# Side-chain replacements in a minibinder against PhoB

The starting design is a 93-residue minibinder that sets its β-strands against PhoB, the bacterial phosphate regulon transcriptional regulatory protein.

Target sequence: MNKRILIIEDEEQIALLLKDYLSQAGFEAHMHGTGKGALETVEKISPDAVILDIMLPEVDGLDICRGIRKKSALPIIMLTAKVEEIDRLIGLELGADDYICKPFSPREVVARLKAVLRRTSPEKPVQSISIGSLTIYPELYKVSAGGEDIVLTRSEFMLLLTMAKHPGVVYSRSDLISSVHGYEFEGYERTVDSHIKNLRKKLSEFVNDNIIHTIYGVGYKIEV

Starting binder: EPQKFDIYLKKNGDSLIVLIKMPNGKWARVEFPVAVDDPEKVRVKVWASPTPGGNTTFIIRLEDDNGVIDFVATVFEKDLIQPDLKDFVRARQ

In silico complex, binder last:
């Protein structure tokens, strides 16, 4: 049986594009083109996961997310317009399983959906990278220490992953910006230094070692 | 149906900068994590929709000898620019 995915998205062309990619990946995709009646459609369709655009007219996508979560643990992936909103949305504790900002590729949406659905099926091996006390799961966009998940923004996660793939290699600020895919540079020009600072602070709450090293005048590296 | 735009491309390492001229004469700038061999061989198809708040959502399809990749982007009116087209190439549609 194919898993059923409900797309709540008012822009029909985006919904159809996502439906095409989901269908090619073996999912049964259903579309709901407004915020009105979205909770009723969730009950009617009984989907295995929901893709929810926050930017809906008339009904706040956050209220839809809260409404679904009030009644179930149904996997929810939220689409947002801006990367800057991700930290705020995580801080609201809406209970969404993942957040994807524009610009995005539909392939990324499918990959993250598979990752969220896989969390309920532990039989399949998940690739991981061990670096010091951290375990990074590239396919899940997650990092943990001692079994506890560490909540990172997308930019922070990608910086961590990039450096962790090649421990000891020094990455310039330009190298690190290039590795953070899918962002407009003008909207994301918050410096690499600011992202590294926040990343270090979040990691320090879970591990004692500073594995991210500043090489003054050159850039950053991960070394245990 | 793809829409016709003046579109310019520039390779930036492992990413591609896409400039799209809007009807008001300003330009949308989006950068995608896609490695292209030659920007001059990339065909670009664009679908644009206005969204609430004066923004534009784009579906952008990039096609070359290596295949097809799609992106969804939203560009805010306040972030439209007047770019320097030096070193950019005009995209095929």
């Amino acid at each position: 049986m194919n898993k059923r995915i409900l797309i709540i998205e008012d822009e029909e062309q985006i919904a159809l594009l996502l439906k095409d990619y989901l269908s090619q990946a073996g999912f049964e995709a259903h579309m709901h083109g407004t915020g009105k009646g979205a909770l009723e459609t969730v009950e009617k369709i009984s989907p295995d996961a929901v893709i929810l655009d926050i930017m809906l007219p008339e009904v706040d996508g956050l209220d839809i997310c809260r409404g679904i979560r009030k009644k179930s643990a149904l996997p929810i992936i939220m689409l947002t317009a801006k990367v800057e909103e991700i930290d705020r949305l995580i801080g609201l504790e809406l209970g969404a399983d993942d957040y994807i900002c524009k610009p995005f590729s539909p392939r990324e949406v499918v990959a993250r959906l598979k990752a969220v659905l896989r969390r309920t099926s532990p039989e399949k091996p998940v690739q991981s990278i061990s670096i010091g006390s951290l375990t990074i799961y590239p396919e899940l966009y997650k990092v943990s220490a001692g079994g506890e998940d560490i909540v990172l923004t997308r930019s922070e996660f990608m910086l961590l992953l990039t450096m962790a793939k090649h421990p000891g290699v020094v990455y310039s600020r330009s190298d690190l910006i290039s590795s953070v895919h899918g962002y407009e540079f003008e909207g994301y020009e918050r410096t690499v230094d600011s992202h590294i600072k926040n990343l270090r602070k979040k990691l320090s709450e879970f591990v004692n070692d500073n594995i991210i090293h500043t090489i003054y005048g050159v850039g950053y590296k991960i070394e245990v | 149906e793809p829409q016709k735009f003046d579109i310019y491309l520039k390779k930036n390492g492992d990413s591609l900068i896409v400039l799209i001229k809007m009807p008001n004469g300003k330009w949308a700038r989006v950068e995608f994590p896609v490695a292209v061999d030659d920007p001059e061989k990339v065909r670009v198809k664009v679908w644009a929709s206005p969204t609430p708040g004066g923004n534009t959502t784009f579906i952008i399809r990039l096609e070359d000898d290596n295949g097809v990749i799609d992106f969804v982007a939203t560009v805010f009116e306040k972030d439209l620019i007047q770019p320097d087209l030096k070193d950019f190439v005009r995209a095929r549609q």

Binder strand 6 runs along a target loop, with Val72 hydrogen-bonded backbone to backbone with PhoB Phe104. Strand 5 rests on the helix bearing target Ile14 and Leu17, while strand 3 covers target Pro103. All structures and outcomes here are computed predictions, and none is an experimental measurement.

## V30N + V72K

This mutant is far less likely to bind, by the model. In the parent sequence, Val30 on strand 3 touches target Pro103, and Val72 sits against target Ile14 and Phe104. The mutant has no reliable placement. Burying a lysine among nonpolar groups is a plausible cause, though either replacement could contribute.

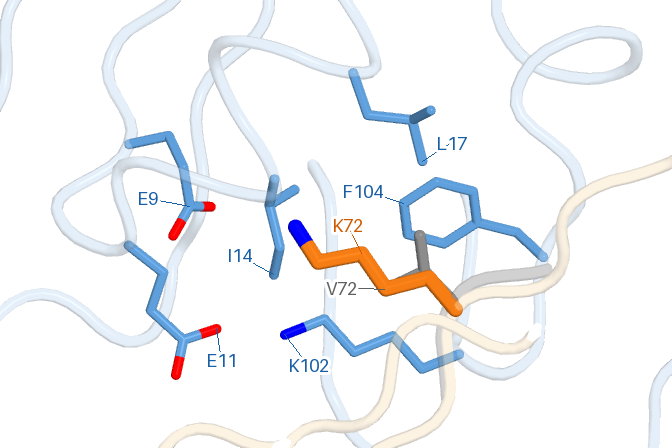
V72K overlaid on the parent pose near target Ile14 and Phe104, with the old side chain gray, the new one orange and target residues blue. These views use one predicted model apiece and draw its polar contacts as dashes; the text counts only contacts that most of the models share.

## D70E + V72L

Predicted affinity falls steeply with these two strand 6 replacements. Binder Asp70 contacts target Leu17 and Pro106 and hydrogen-bonds to target Tyr21 and Ser105. Both replacements conserve chemistry, yet the model cannot settle on a pose, which suggests that length or shape matters here.

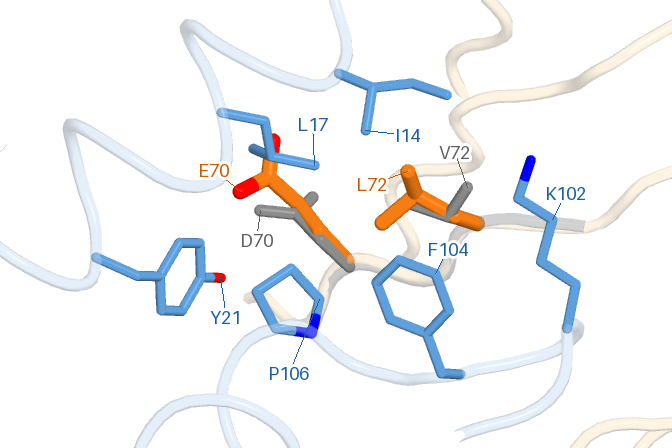
D70E and V72L overlaid on the parent pose, with target Ile14, Tyr21 and Phe104.

## D70N + F71Y

The pair ranks far lower than the parent sequence. Binder Asn70 removes the charge beside target Tyr21, and Tyr71 adds a hydroxyl to a ring at target Ser105. No convincing complex forms. A poorer hydrogen bond to Tyr21 is possible, but the two effects cannot be separated.

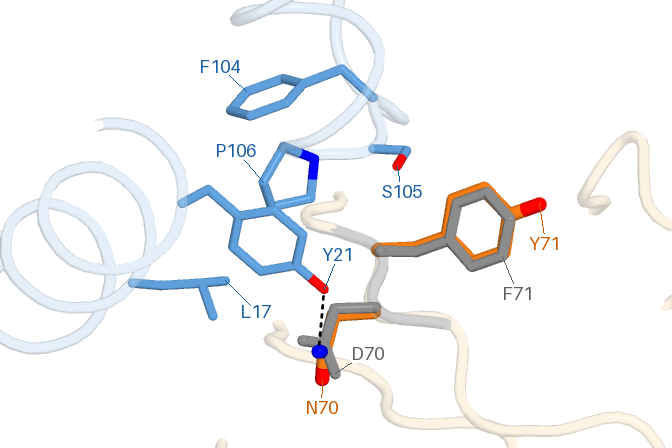
D70N and F71Y with target Tyr21, Ser105 and Pro106.

## V72I + F76P

Predicted binding is about the same. In a shifted pose, binder Ile72 keeps the valine's contacts and also reaches target Leu17. Further along strand 6, proline gives up Phe76's faint contact with target Ala81 and Lys82. The changes may offset each other or both be minor, and neither is kept.

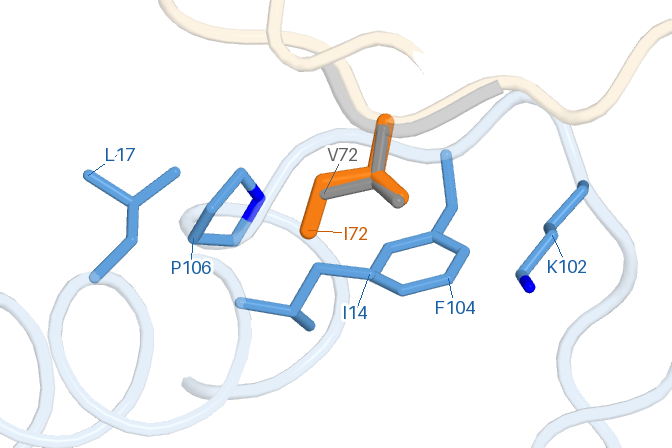
V72I near target Ile14, Leu17 and Phe104, with the old binder overlaid on the new pose.

## T51K

T51K leaves the ranking essentially unchanged. Thr51 on binder strand 4 only grazes target Glu11, whereas lysine forms a salt bridge with target Asp10 as the pose shifts. The bridge alone brings no evident benefit, so the parent sequence stands.

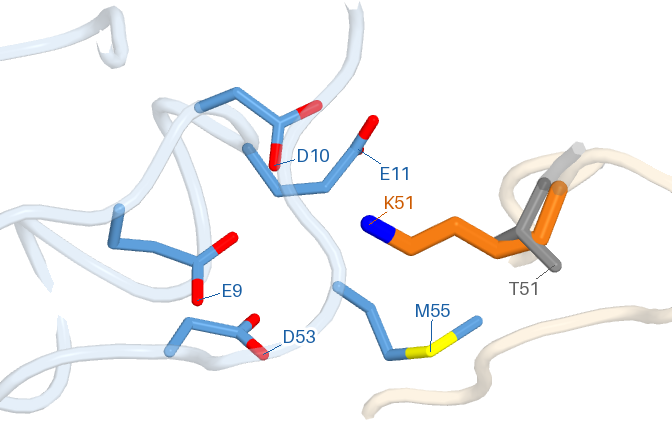
T51K near target Asp10 and Glu11, with the old binder overlaid on the new pose.

## R29H + V30K

Together these strand 3 replacements are predicted to diminish binding. Binder His29 brushes target Phe185, where arginine had no stable partner, and Lys30 loses the valine's contact with target Pro103. The pose moves, and binder Thr74 loses its hydrogen bond to target Lys102. This wider disturbance may explain the decline.

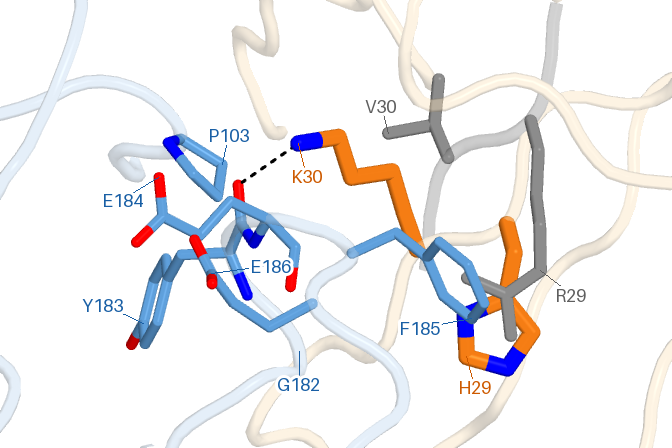
R29H and V30K with target Pro103 and Phe185.

## A73S + K78A

Predicted binding is far weaker. Binder Ala73 on strand 6 lies against target Pro103, and the binder's loop residue Lys78 sits near the like charge of target Lys82. Removing that repulsion looks helpful, yet the mutant cannot be placed with confidence. A hydroxyl beside the proline may be costly, although the serine is not tested alone.

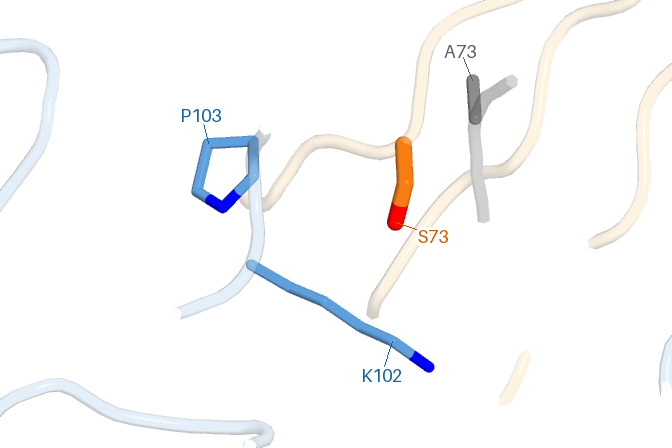
A73S with target Lys102 and Pro103.

## S49F

Predicted affinity rises with S49F. Ser49 on binder strand 4 hardly reaches target Glu11 and Gln13, while phenylalanine lies against both, probably covering their side-chain carbons. The pose shifts, and binder Thr57 loses its hydrogen bond and packing with Glu11. This mutant becomes the parent sequence.

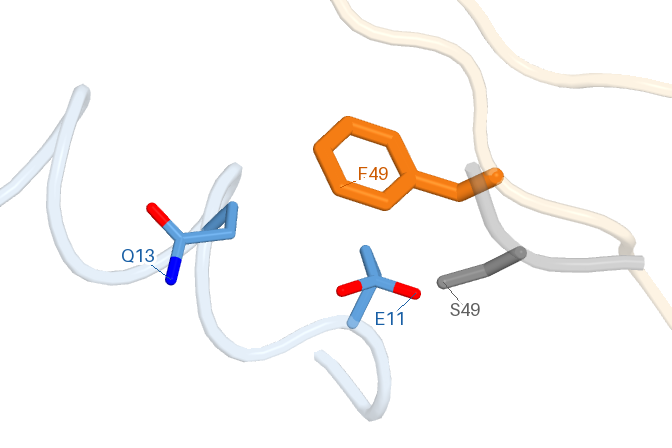
S49F with target Glu11 and Gln13.

## V30M + I59G

The model finds this mutant much less likely to bind, and gives it no dependable pose. Ile59 on binder strand 5 covers target Gln13, Ile14 and Leu17. Glycine removes that side chain and tends to loosen strands, so it seems a likelier cause than the longer methionine at the position facing target Pro103.

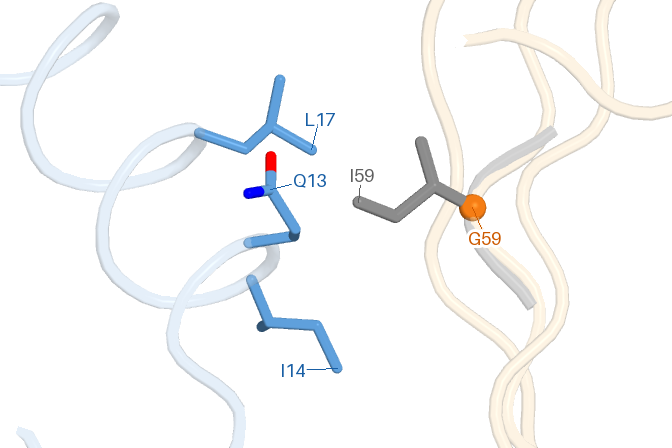
I59G overlaid on the parent pose, with target Gln13, Ile14 and Leu17.

## V72F

V72F ranks lower. The binder keeps the valine's contacts, including the backbone hydrogen bond, and the ring adds target Leu17, Leu18 and Pro106. The pose shifts, bringing binder Phe49 onto target Ile14. More contact need not mean a better fit, and the ring may be too bulky for this site.

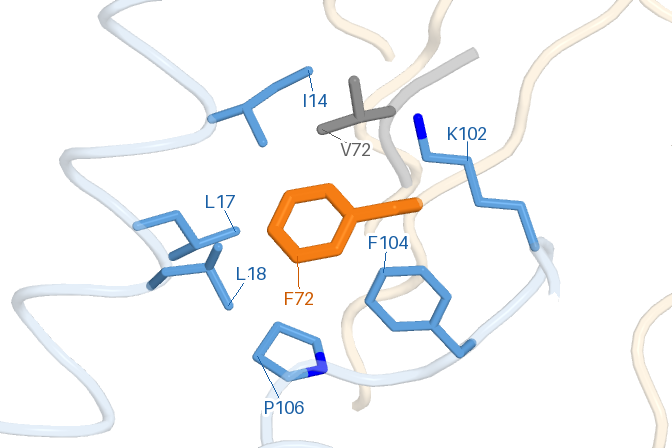
V72F among target Ile14, Leu17, Leu18, Phe104 and Pro106.

## F49Y

With F49Y, predicted binding is weaker. Binder Tyr49 meets target Glu11 and Gln13 as phenylalanine does, though the pose moves. The contacts do not explain the cost of the hydroxyl, and Phe49 stays.

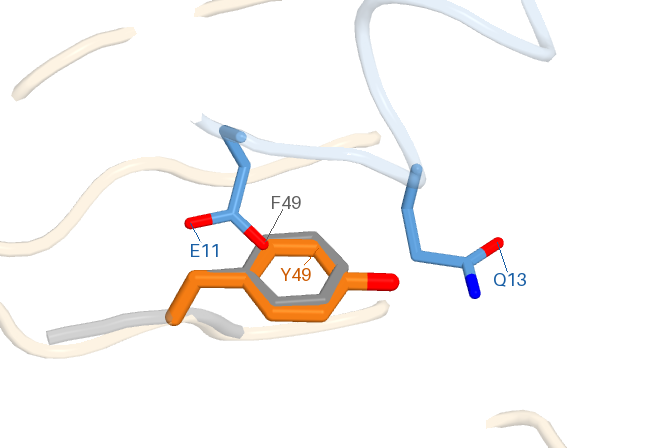
F49Y near target Glu11 and Gln13, with the old binder overlaid on the new pose.

## T51K + T57K

The two lysines are predicted to boost binding greatly. Binder position 51, without a steady partner in the parent sequence, now forms salt bridges with target Asp10 and Glu11. On strand 5, Lys57 keeps the threonine's contact with target Ile14, bridges to target Glu9, Asp10 and Asp53, and hydrogen-bonds to the backbone of target Met55. Binder Phe71 also gains contact with target Phe104.

Matching this acidic cluster appears to outweigh placing Lys57 near target Lys102. T51K alone is neutral in the starting design, which points to Lys57 or the combination. Both replacements carry forward.

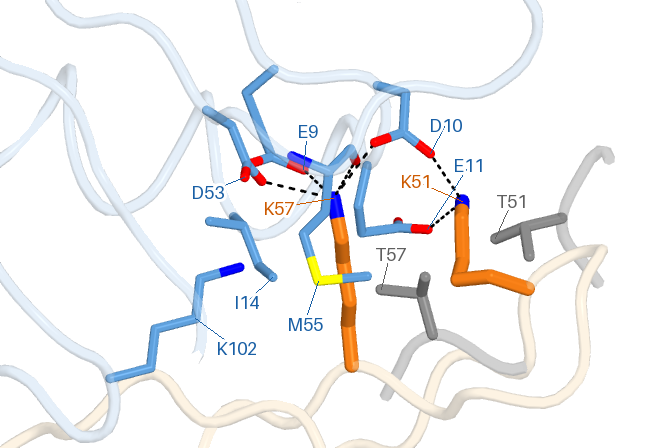
T51K and T57K with target Glu9, Asp10, Glu11 and Asp53.

## F32L + N55Y

This mutant ranks higher and becomes the parent sequence. Leu32 on binder strand 3 preserves the phenylalanine's contact with target Pro103. On strand 5, binder Tyr55 rests against target Met55, which asparagine only skimmed, and binder Lys51 gains packing with target Glu11. Covering the methionine is a reasonable explanation, but neither replacement is isolated.

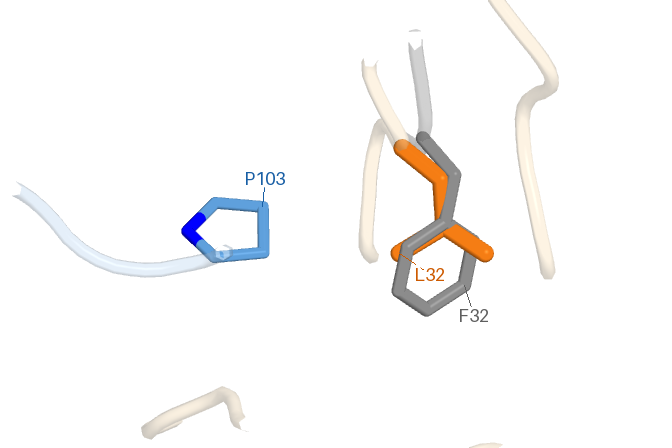
F32L with target Pro103.

## V30M

Predicted affinity holds steady with V30M, and valine is retained. Binder Met30 has no lasting contact with target Pro103, so that contact seems dispensable here. This also strengthens the suspicion that glycine caused the fall in V30M + I59G, although the parent sequences differ.

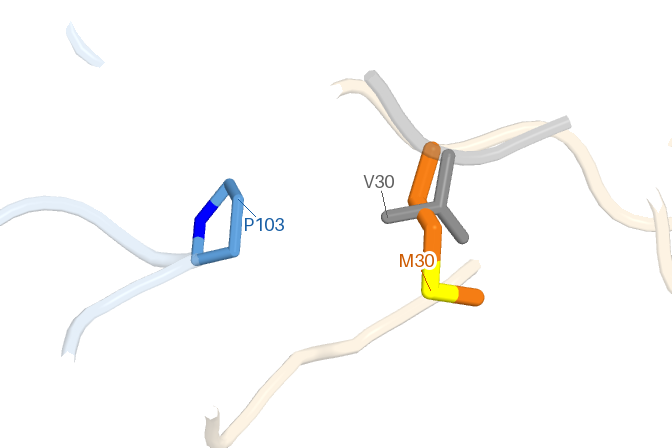
V30M with target Pro103.

## F49I + K51L

This pair sharply diminishes predicted binding. Binder Ile49 still contacts target Glu11 and Gln13, but Leu51 loses the salt bridges to target Asp10 and Glu11 and merely brushes the latter. Binder Lys57 also loses its hydrogen bond to target Met55. The missing charge is a likely contributor, and the missing ring may be another.

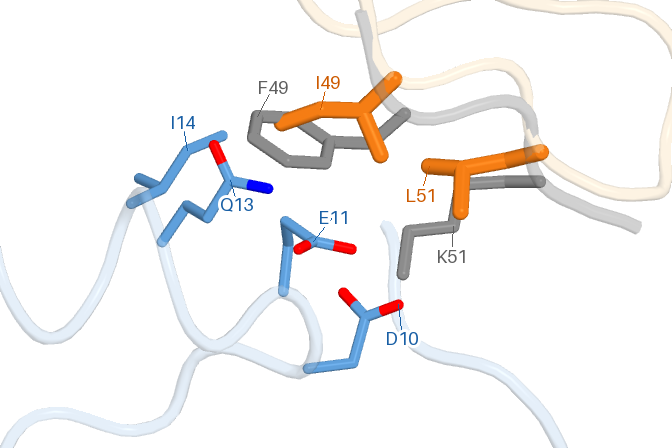
F49I and K51L with target Asp10, Glu11 and Gln13.

## K57D + I69V

By the model, this mutant is about as likely to bind as the parent sequence, and it is not kept. Binder Asp57 gives up the lysine's bridges and sits near the like charge of target Glu9, but it still touches target Ile14 and now pairs with target Lys102. That exchange may explain why charge reversal is tolerated. On strand 6, Val69 trades packing against target Phe185 for a glancing contact with target Arg107. Binder Lys51 loses its packing with target Glu11.

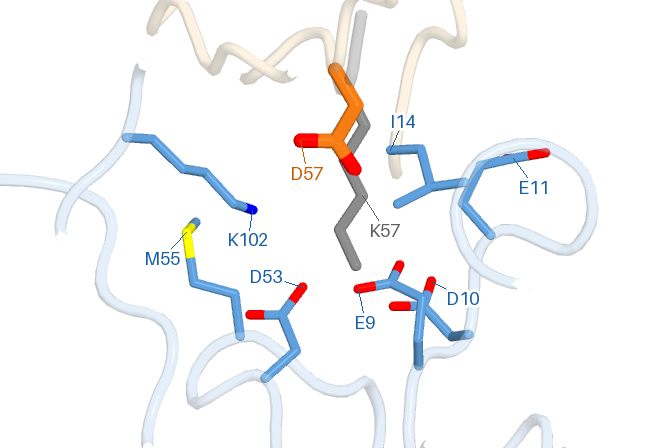
K57D with target Glu9, Ile14 and Lys102.

## D37E + L62M

The ranking scarcely moves, so the parent sequence stays. The binder's loop residue Asp37 touches target Gly187 and bridges to target Arg190, while Leu62 on strand 5 meets target Phe185. In the shifted pose, neither replacement holds a steady contact, which suggests that these interactions contribute little.

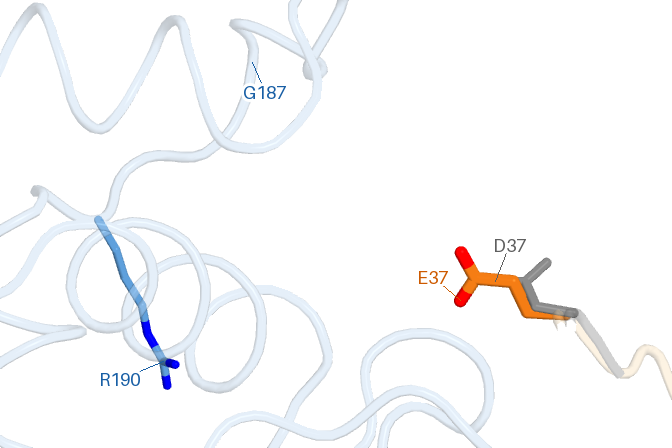
D37E with target Gly187 and Arg190.

## The final design and what PhoB favors

The best design carries F32L + S49F + T51K + N55Y + T57K and ranks far higher than the start, with a confidently predicted interface.

Final binder: EPQKFDIYLKKNGDSLIVLIKMPNGKWARVELPVAVDDPEKVRVKVWAFPKPGGYTKFIIRLEDDNGVIDFVATVFEKDLIQPDLKDFVRARQ

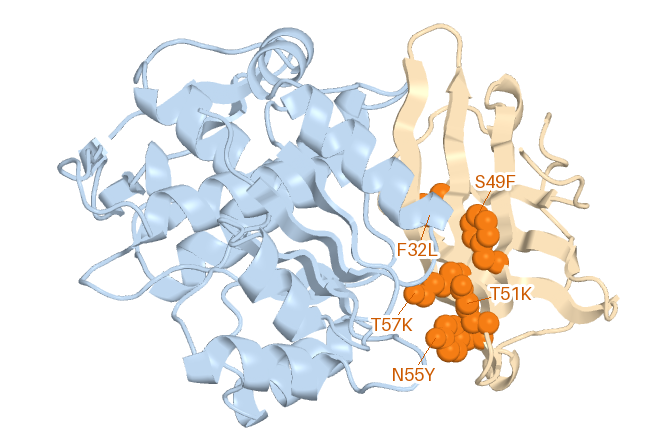
The final complex, with the target pale blue, the binder pale orange and side chains that differ from the start as orange spheres.

The predictions favor a binder whose strand 6 fits closely along the target loop from Lys102 to Ser105. That means keeping Asp70, Phe71 and Ala73, with valine or perhaps isoleucine at 72, and Ile59 nearby against the target helix. Most of this evidence comes from paired replacements, so individual requirements remain uncertain.

Around that core, the model prefers binder Phe49 over target Glu11 and Gln13, lysines at 51 and 57 facing the acidic cluster, and Tyr55 on target Met55 together with Leu32 on target Pro103. Binder position 57 also appears to accept aspartate, since partners of both charges lie within reach. The contacts of binder positions 30, 37 and 62 seem less important.

The predictions argue against phenylalanine at binder position 72 and tyrosine at 49. With less certainty, they also disfavor lysine or leucine at 72, polar side chains at 30 and 73, glycine at 59, and replacing Phe49 and Lys51 together with aliphatic residues.